Biochemist: This site mixes carboxylates, a few basic groups and exposed hydrophobic side chains, so a binder has to cover greasy surface without stranding charges. What are we working with?

Structural biologist: An antibody Fv against a restriction system protein from Pseudomonadota, the Mrr-like N-terminal domain-containing protein, possibly just one domain of it. Every structure and outcome here is a prediction, with no binding measurements behind it.

Biochemist: The target sequence is: MQDYDLPQIAIDELIRLAKEVGTPIEDRPEFQILWDERLIMGGDKKRVHITQRGKSWLQRRGFIPS

The starting Fv is: VH: QVQLVQSGAEVKKPGSSVKVSCKASGGSLSRTRVSWVRQAPGQGLEWMGWIYPVLRLRNYAQKFQGRVIITADESSNTAYMELNSLKSEDTAVYYCAKDEYVYDEEFGLPQSIDFAIWGQGTMVTVSS VL: DIVLTQTPLSLPVSLGDQASISCRSSQSLVDDDGKNDLHWYLQKPGQSPKLLIYKNSNRFSGVPDRFSGSGSGTDFTLKISRVEAEDLGVYFCSQRLPGFRITFGAGTKLELK

Co-folded model of the target and the binder:
Amino acid sequence: MQDYDLPQIAIDELIRLAKEVGTPIEDRPEFQILWDERLIMGGDKKRVHITQRGKSWLQRRGFIPS
Amino acid sequence: QVQLVQSGAEVKKPGSSVKVSCKASGGSLSRTRVSWVRQAPGQGLEWMGWIYPVLRLRNYAQKFQGRVIITADESSNTAYMELNSLKSEDTAVYYCAKDEYVYDEEFGLPQSIDFAIWGQGTMVTVSS
Amino acid sequence: DIVLTQTPLSLPVSLGDQASISCRSSQSLVDDDGKNDLHWYLQKPGQSPKLLIYKNSNRFSGVPDRFSGSGSGTDFTLKISRVEAEDLGVYFCSQRLPGFRITFGAGTKLELK
């Protein structure tokens, strides 16, 4: 299992998405790793949500409760 | 059209190091992931690691952990791969490759295309 | 690591033949979006690899429609409907399933009889 750090702005976005159901996300270079590592997914009509991989990433690092 | 141009061939002795460059032209590395892949003579492709150049986030294959250093210089639009403690088994062509994106209109999100663009390769020969 | 097994290792053909190349994965390559994270590359003699097919069934820009990918899960096939001289070389499959290291198959050499 590969492990890596994320830029703080991407961490903040994952935390936001852990609290919200499907919202748009800005198109920024800092978020690319979130897409590539499938920490987030798109839904119908650009509704973006955190995946279980994204939640697990946050939990392992103490950003959200287990 | 983005092109990746690599540094020239090198002949090295065992125990030394090599640093291969990969310069992008016709586009920026700012949004892409760059990977390094090698191919020993008559053999297949072996992934070594990747870097997100602007973010300086990197990851290495277990086999190369501790011997490989992948870096990037945003100002020169260039990625680098350094391999230390060279052995004869490291004789190979070393490639850089970058991802590209296509926009998925159905979902309104970018999808990555892995290893979409490759450099021309750099032959590194390790011999006594 | 995810192991990709290609068969055959060598595939002799005549020009105009249909060719099929197999790639089997040690585990499912279906990602969370339901797509297969399996990709195909061609390395012509003396050249770097070039992308042909990404995510199993999508032809990369400039790739002729005689190339097609099929399969799902663990079993994948690249087909060439009518082999041309510029198609000769070594074909590799690759995977980059999120959370796993990138791996390649050993290659299939497409060559003239």

Numbering runs sequentially along each chain. H: and L: mark the heavy and light chains, and target residues have no prefix. After H:Y101F/L:D32S/L:R96M, how well does the Fv bind?

Structural biologist: Far less well, by prediction, with no reliable pose. In the parent sequence, H:Y101 hydrogen-bonds to Q32, while L:R96 pairs with E37 and bonds to the D36 backbone. L:D32 only grazes the target, so losing the hydroxyl and guanidinium is the likelier cause.

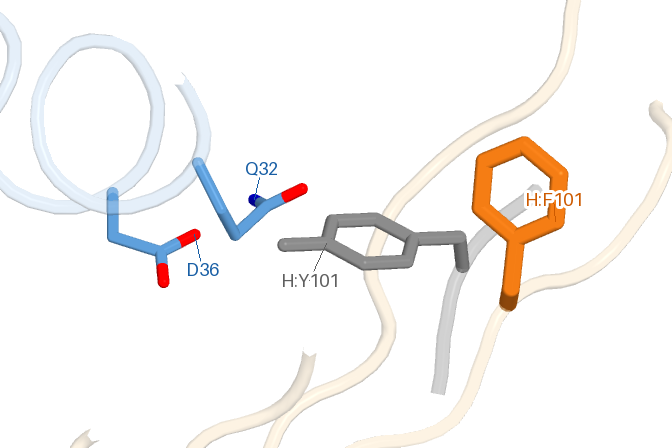
H:Y101F near Q32 and D36, overlaid on the parent pose, with the old side chain gray, the new one orange and target residues blue. These views use one predicted model apiece and draw its polar contacts as dashes; some don't hold up in repeat predictions, and the text doesn't count them.

Biochemist: Is H:Y52I/H:L109V/L:R96K worth pursuing?

Structural biologist: No, predicted binding falls sharply and the pose is uncertain. H:Y52 normally lies against Q32, I33 and D36, and H:L109 against W35 and G42. Smaller replacements may not reach, and lysine keeps arginine's charge without its hydrogen-bonding geometry.

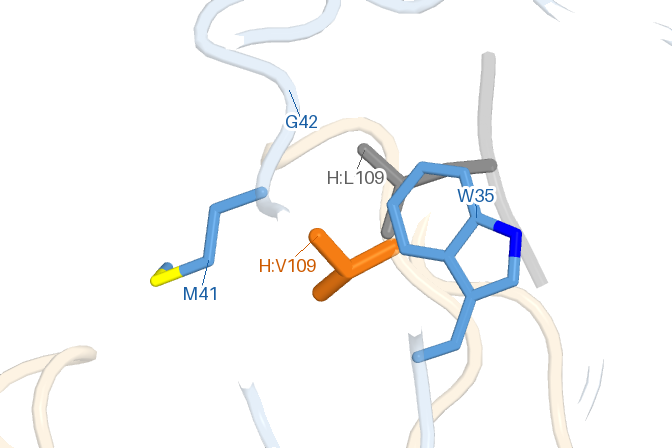
H:L109V beside W35, M41 and G42.

Biochemist: Does H:R31E/H:P110T/L:R96K loosen the hold?

Structural biologist: Yes, the computed hold weakens, again without a dependable pose. H:R31 forms a salt bridge with D27, which glutamate would presumably repel. H:P110's packing on W35 and L:R96's bonds are also at stake.

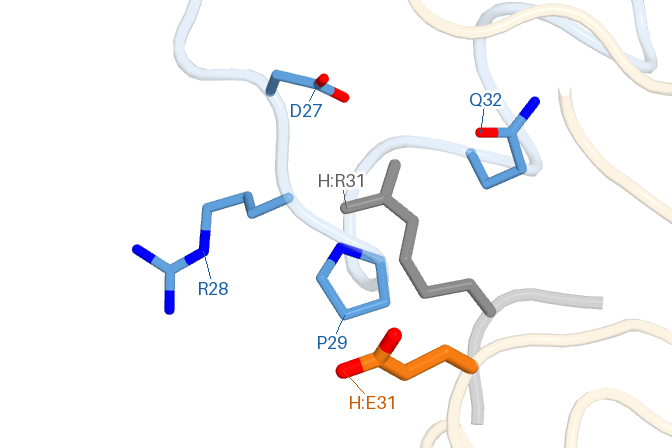
H:R31E with D27, R28, P29 and Q32.

Biochemist: How does binding fare after H:R31T/L:K55E/L:P98N?

Structural biologist: It is predicted to drop. L:E55 turns a like-charge encounter with R38 into a salt bridge, but the pose shifts and L:D33 loses its own bridge to R38. H:T31 gives up D27 and P29, and L:N98 lacks the proline's packing on E37 and R38.

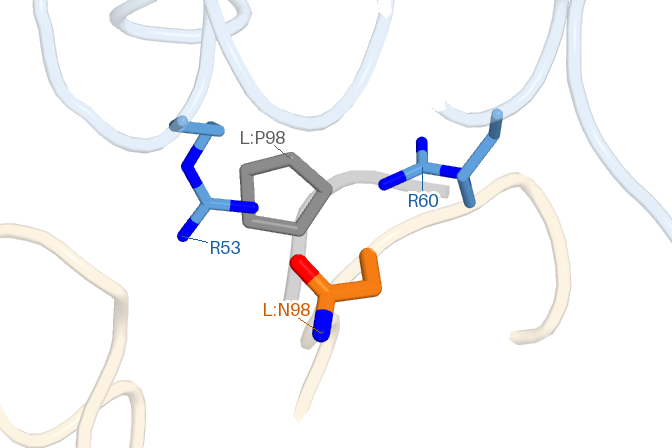
L:P98N with R53 and R60, the parent overlaid on the new pose.

Biochemist: Is H:Y103H/L:D32N promising?

Structural biologist: Not for binding, which is modelled as about the same. Neither residue at H:103 makes steady contact, and L:N32 brushes R38, M41 and R53 much as the aspartate does. Both positions seem peripheral.

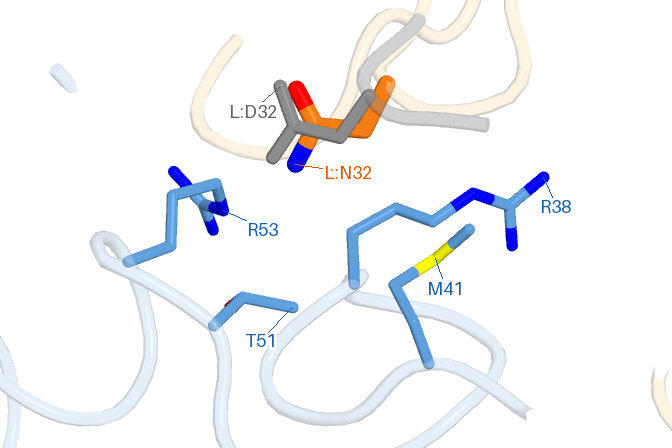
L:D32N near R38, M41, T51 and R53.

Biochemist: Does L:R96D/L:P98N/L:G99S weaken the grip?

Structural biologist: Yes, severely in the prediction, and no convincing pose emerges. Aspartate would put a negative charge near E37. The same loop also loses the packing proline and the glycine whose backbone bonds to Q2.

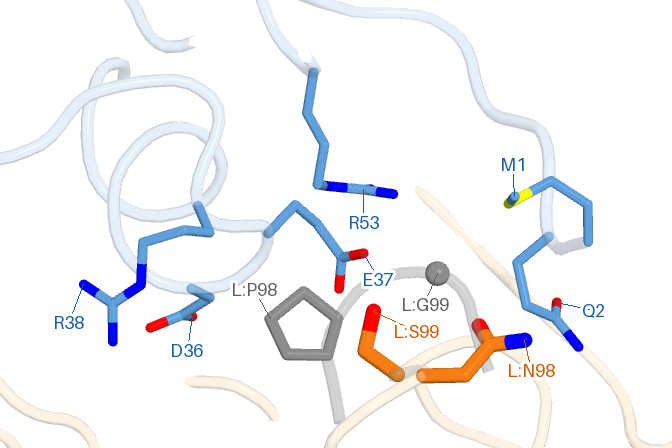
L:G99S and L:P98N overlaid on the parent pose, near M1, Q2, E37 and R38.

Biochemist: What does H:P110V/L:P98R do to binding?

Structural biologist: It probably weakens it. H:V110 still touches W35, but neighbouring H:L109 no longer does. L:R98 leaves the proline's place against E37 and R38 and merely skims Q2. Either proline may help shape its loop.

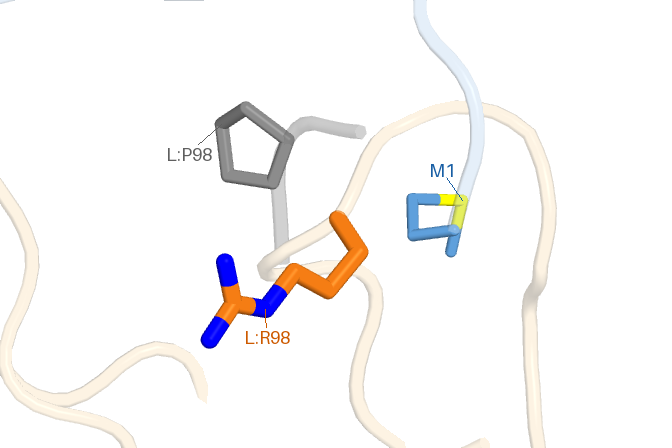
L:P98R with M1, the parent overlaid on the new pose.

Biochemist: Is H:Y103N/L:R96H worth following up?

Structural biologist: No, it is expected to bind worse. H:103 stays clear of the target, while L:H96 loses D36 and E37, and the H:R33 bridge to E37 disappears too. Histidine, shorter and mostly neutral, seems a poor substitute here.

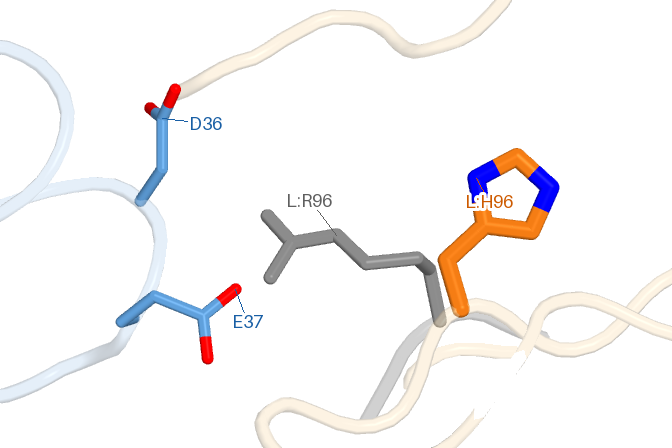
L:R96H beside D36 and E37.

Biochemist: Does H:Y101R/H:L109F reduce the hold?

Structural biologist: No, the predicted hold becomes firmer. H:R101 keeps the hydrogen bond to Q32 and adds a salt bridge with D27. Where leucine meets W35 and G42, H:F109 packs against I25, F31, Q32 and W35, a largely hydrophobic patch suited to an aromatic ring. Either mutation could drive the gain, and both enter the parent sequence.

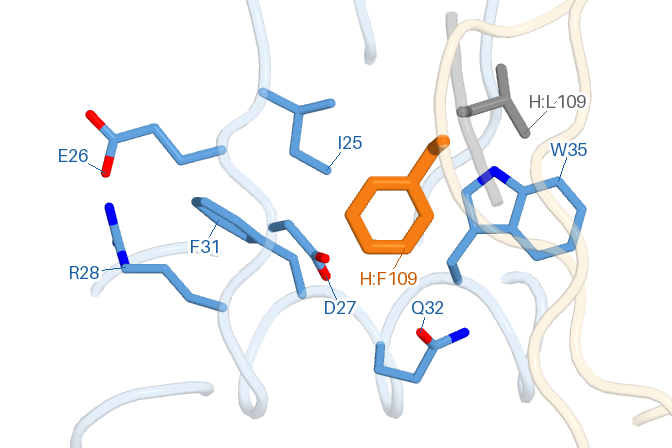
H:L109F among I25, F31, Q32 and W35.

Biochemist: After H:F109Y/H:S112K/L:P98K, how well does it bind?

Structural biologist: Probably less well than the new parent sequence. H:Y109 leaves the patch, perhaps because its hydroxyl is costly to bury, and H:K112 loses the serine's hydrogen bonds to Q32 and D36. L:K98 extends its contacts to D36 and R53, apparently without compensating.

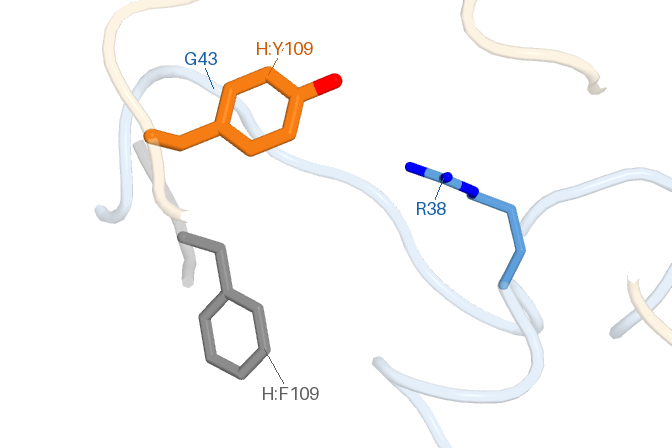
H:F109Y with R38 and G43, the parent overlaid on the new pose.

Biochemist: Is H:L57E/H:F107Y worth keeping?

Structural biologist: Not for binding, as the prediction barely moves. H:E57 trades Y4 for P7 while staying on L6 and I33, plausibly using its methylenes. H:Y107 gives up M41 but retains W35 and G42. The parent sequence stays.

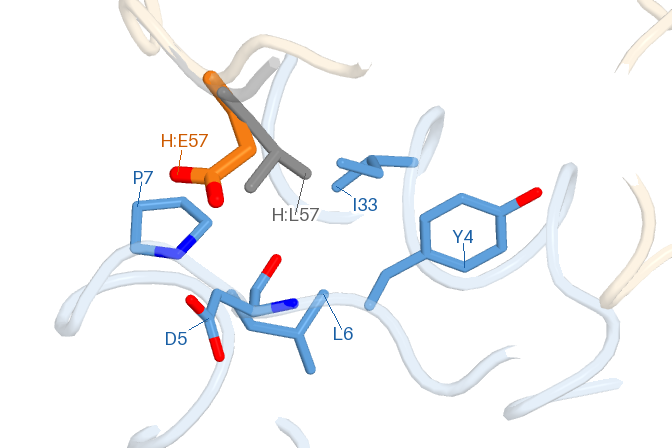
H:L57E near Y4, L6, P7 and I33.

Biochemist: Does H:R33Y/H:D114H/L:L97F cost any grip?

Structural biologist: No, the modelled grip tightens. H:Y33 gives up the salt bridge with E37 to pack on I33 and D36 and hydrogen-bond to D36, a bond H:Y52 loses. H:114 and L:97 make no steady contact before or after, so the tyrosine is the likeliest contributor, though indirect effects are possible. All three join the parent sequence.

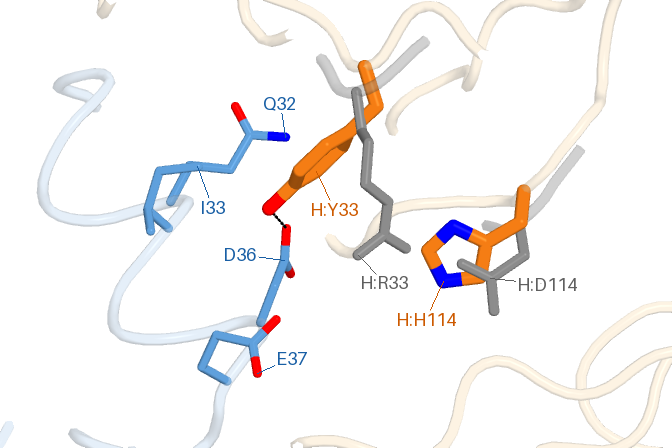
H:R33Y and H:D114H with Q32, I33, D36 and E37.

Biochemist: Where does H:L57H/H:F107I/L:D33Y leave binding?

Structural biologist: Probably about where it is. H:H57 keeps P7 and I33 and adds L6, while H:I107 retains only W35. L:Y33 exchanges a salt bridge with R38 for packing on W35, R38 and M41 and a bond to the G42 backbone. Gains and losses may cancel, and nothing is carried forward.

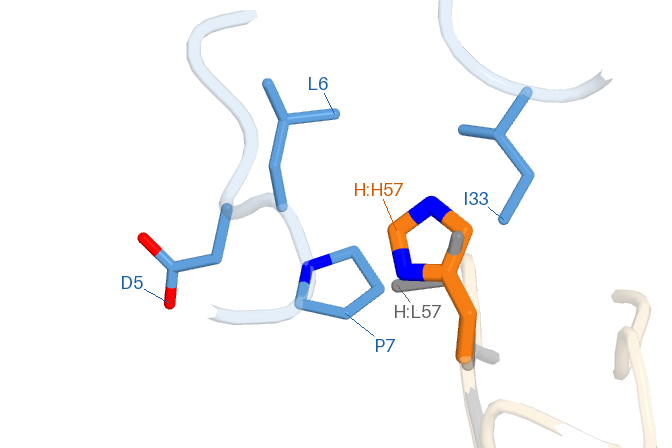
H:L57H near L6, P7 and I33.

Biochemist: Does H:Y52H/L:G99Y merit pursuing?

Structural biologist: No, predicted binding is much worse. H:H52 still bonds to Q32 but stops packing on Q32 and I33. L:Y99 rests on M1 and Q2 without glycine's backbone bonds to Q2 and E37, suggesting that a side chain disturbs this close approach.

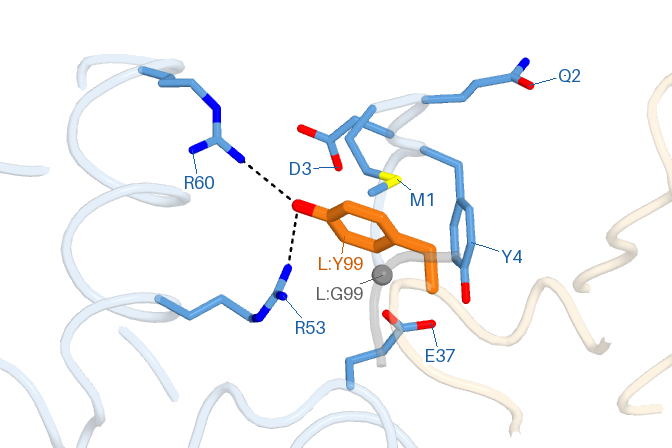
L:G99Y near M1, Q2 and E37.

Biochemist: Does H:Y52K/H:F109Y weaken the hold?

Structural biologist: Yes, the computed loss is large. H:K52 preserves the Q32 bond but none of the ring's packing, H:Y109 keeps only W35, and H:R101 swaps D27 for D36. Hydrogen bonding alone seems not to replace the buried aromatic surface.

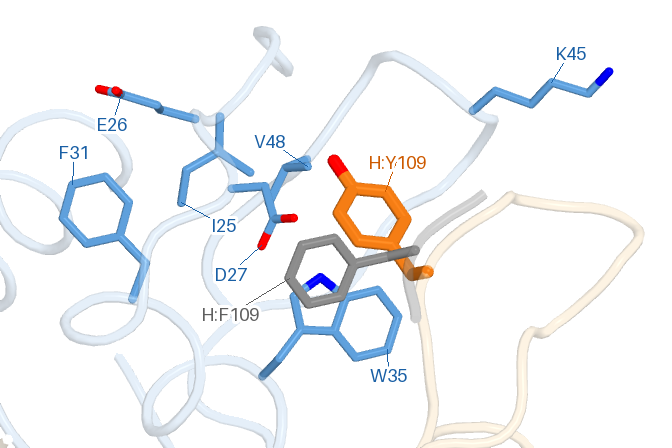
H:F109Y with I25, F31 and W35.

Biochemist: And binding after H:R101A/L:G99D?

Structural biologist: It is predicted to be far weaker. Alanine cannot reach D27 or Q32. L:D99 loses the backbone bonds to Q2 and E37, and its charge may sit badly near that glutamate.

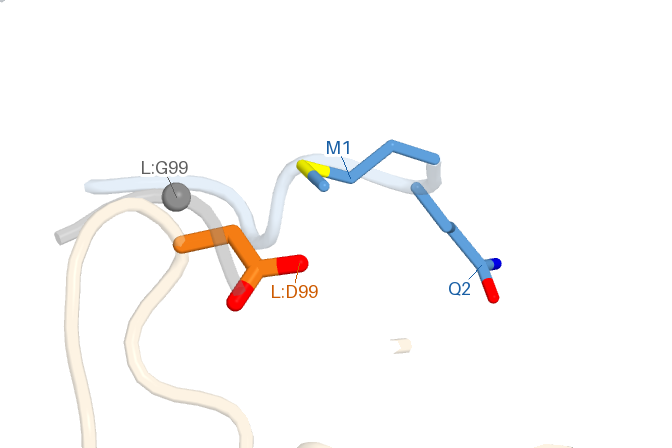
L:G99D with M1 and Q2, the parent overlaid on the new pose.

Biochemist: Is H:N59Q/H:F109D/L:D31N worth taking further?

Structural biologist: No, it is expected to bind worse. H:Q59 preserves the Q2 and Y4 contacts, but L:N31 loses the salt bridge with R38. H:D109 still touches W35 and bonds to the G42 backbone, yet abandons I25, F31 and Q32, as one might expect of a carboxylate.

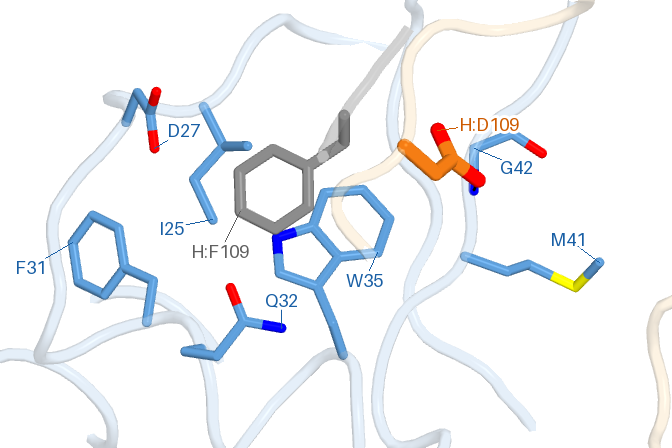
H:F109D with I25, F31, W35 and G42.

Biochemist: Which design comes out best overall?

Structural biologist: The one carrying H:R33Y/H:Y101R/H:L109F/H:D114H/L:L97F. It is predicted to bind far better than the start, with moderate confidence in the interface.

Its sequence is: VH: QVQLVQSGAEVKKPGSSVKVSCKASGGSLSRTYVSWVRQAPGQGLEWMGWIYPVLRLRNYAQKFQGRVIITADESSNTAYMELNSLKSEDTAVYYCAKDERVYDEEFGFPQSIHFAIWGQGTMVTVSS VL: DIVLTQTPLSLPVSLGDQASISCRSSQSLVDDDGKNDLHWYLQKPGQSPKLLIYKNSNRFSGVPDRFSGSGSGTDFTLKISRVEAEDLGVYFCSQRFPGFRITFGAGTKLELK

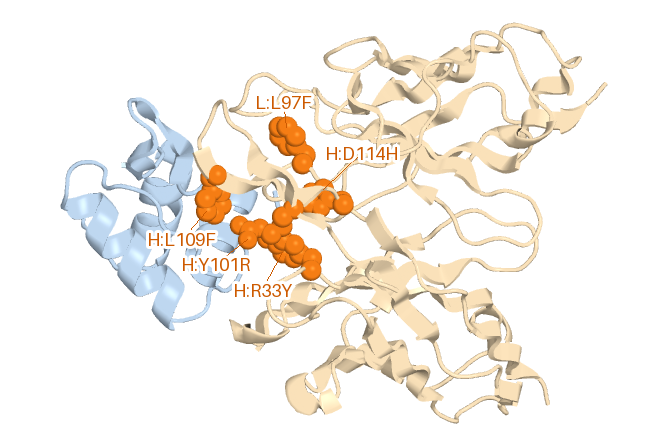
The final complex, with the target pale blue, the binder pale orange and the side chains that differ from the start as orange spheres.

Biochemist: So what does this target want from a binder?

Structural biologist: The predictions favor aromatic packing flanked by matched charges, though every mutant combines changes, so individual roles are inferred. Phenylalanine at H:109 covers I25, F31 and W35, and tyrosines at H:33 and H:52 cover the helix from P29 to D36. Arginines at H:31 and H:101 meet D27, another at L:96 meets E37, and L:D31 answers R38. Small residues suit the close approaches: serine at H:112, proline at L:98 and glycine at L:99. H:57 and H:107 look more forgiving.

The predictions argue against a hydroxyl or charge at H:109, replacing H:Y52 or L:R96, adding a side chain at L:99, and pointing carboxylates at D27 or E37.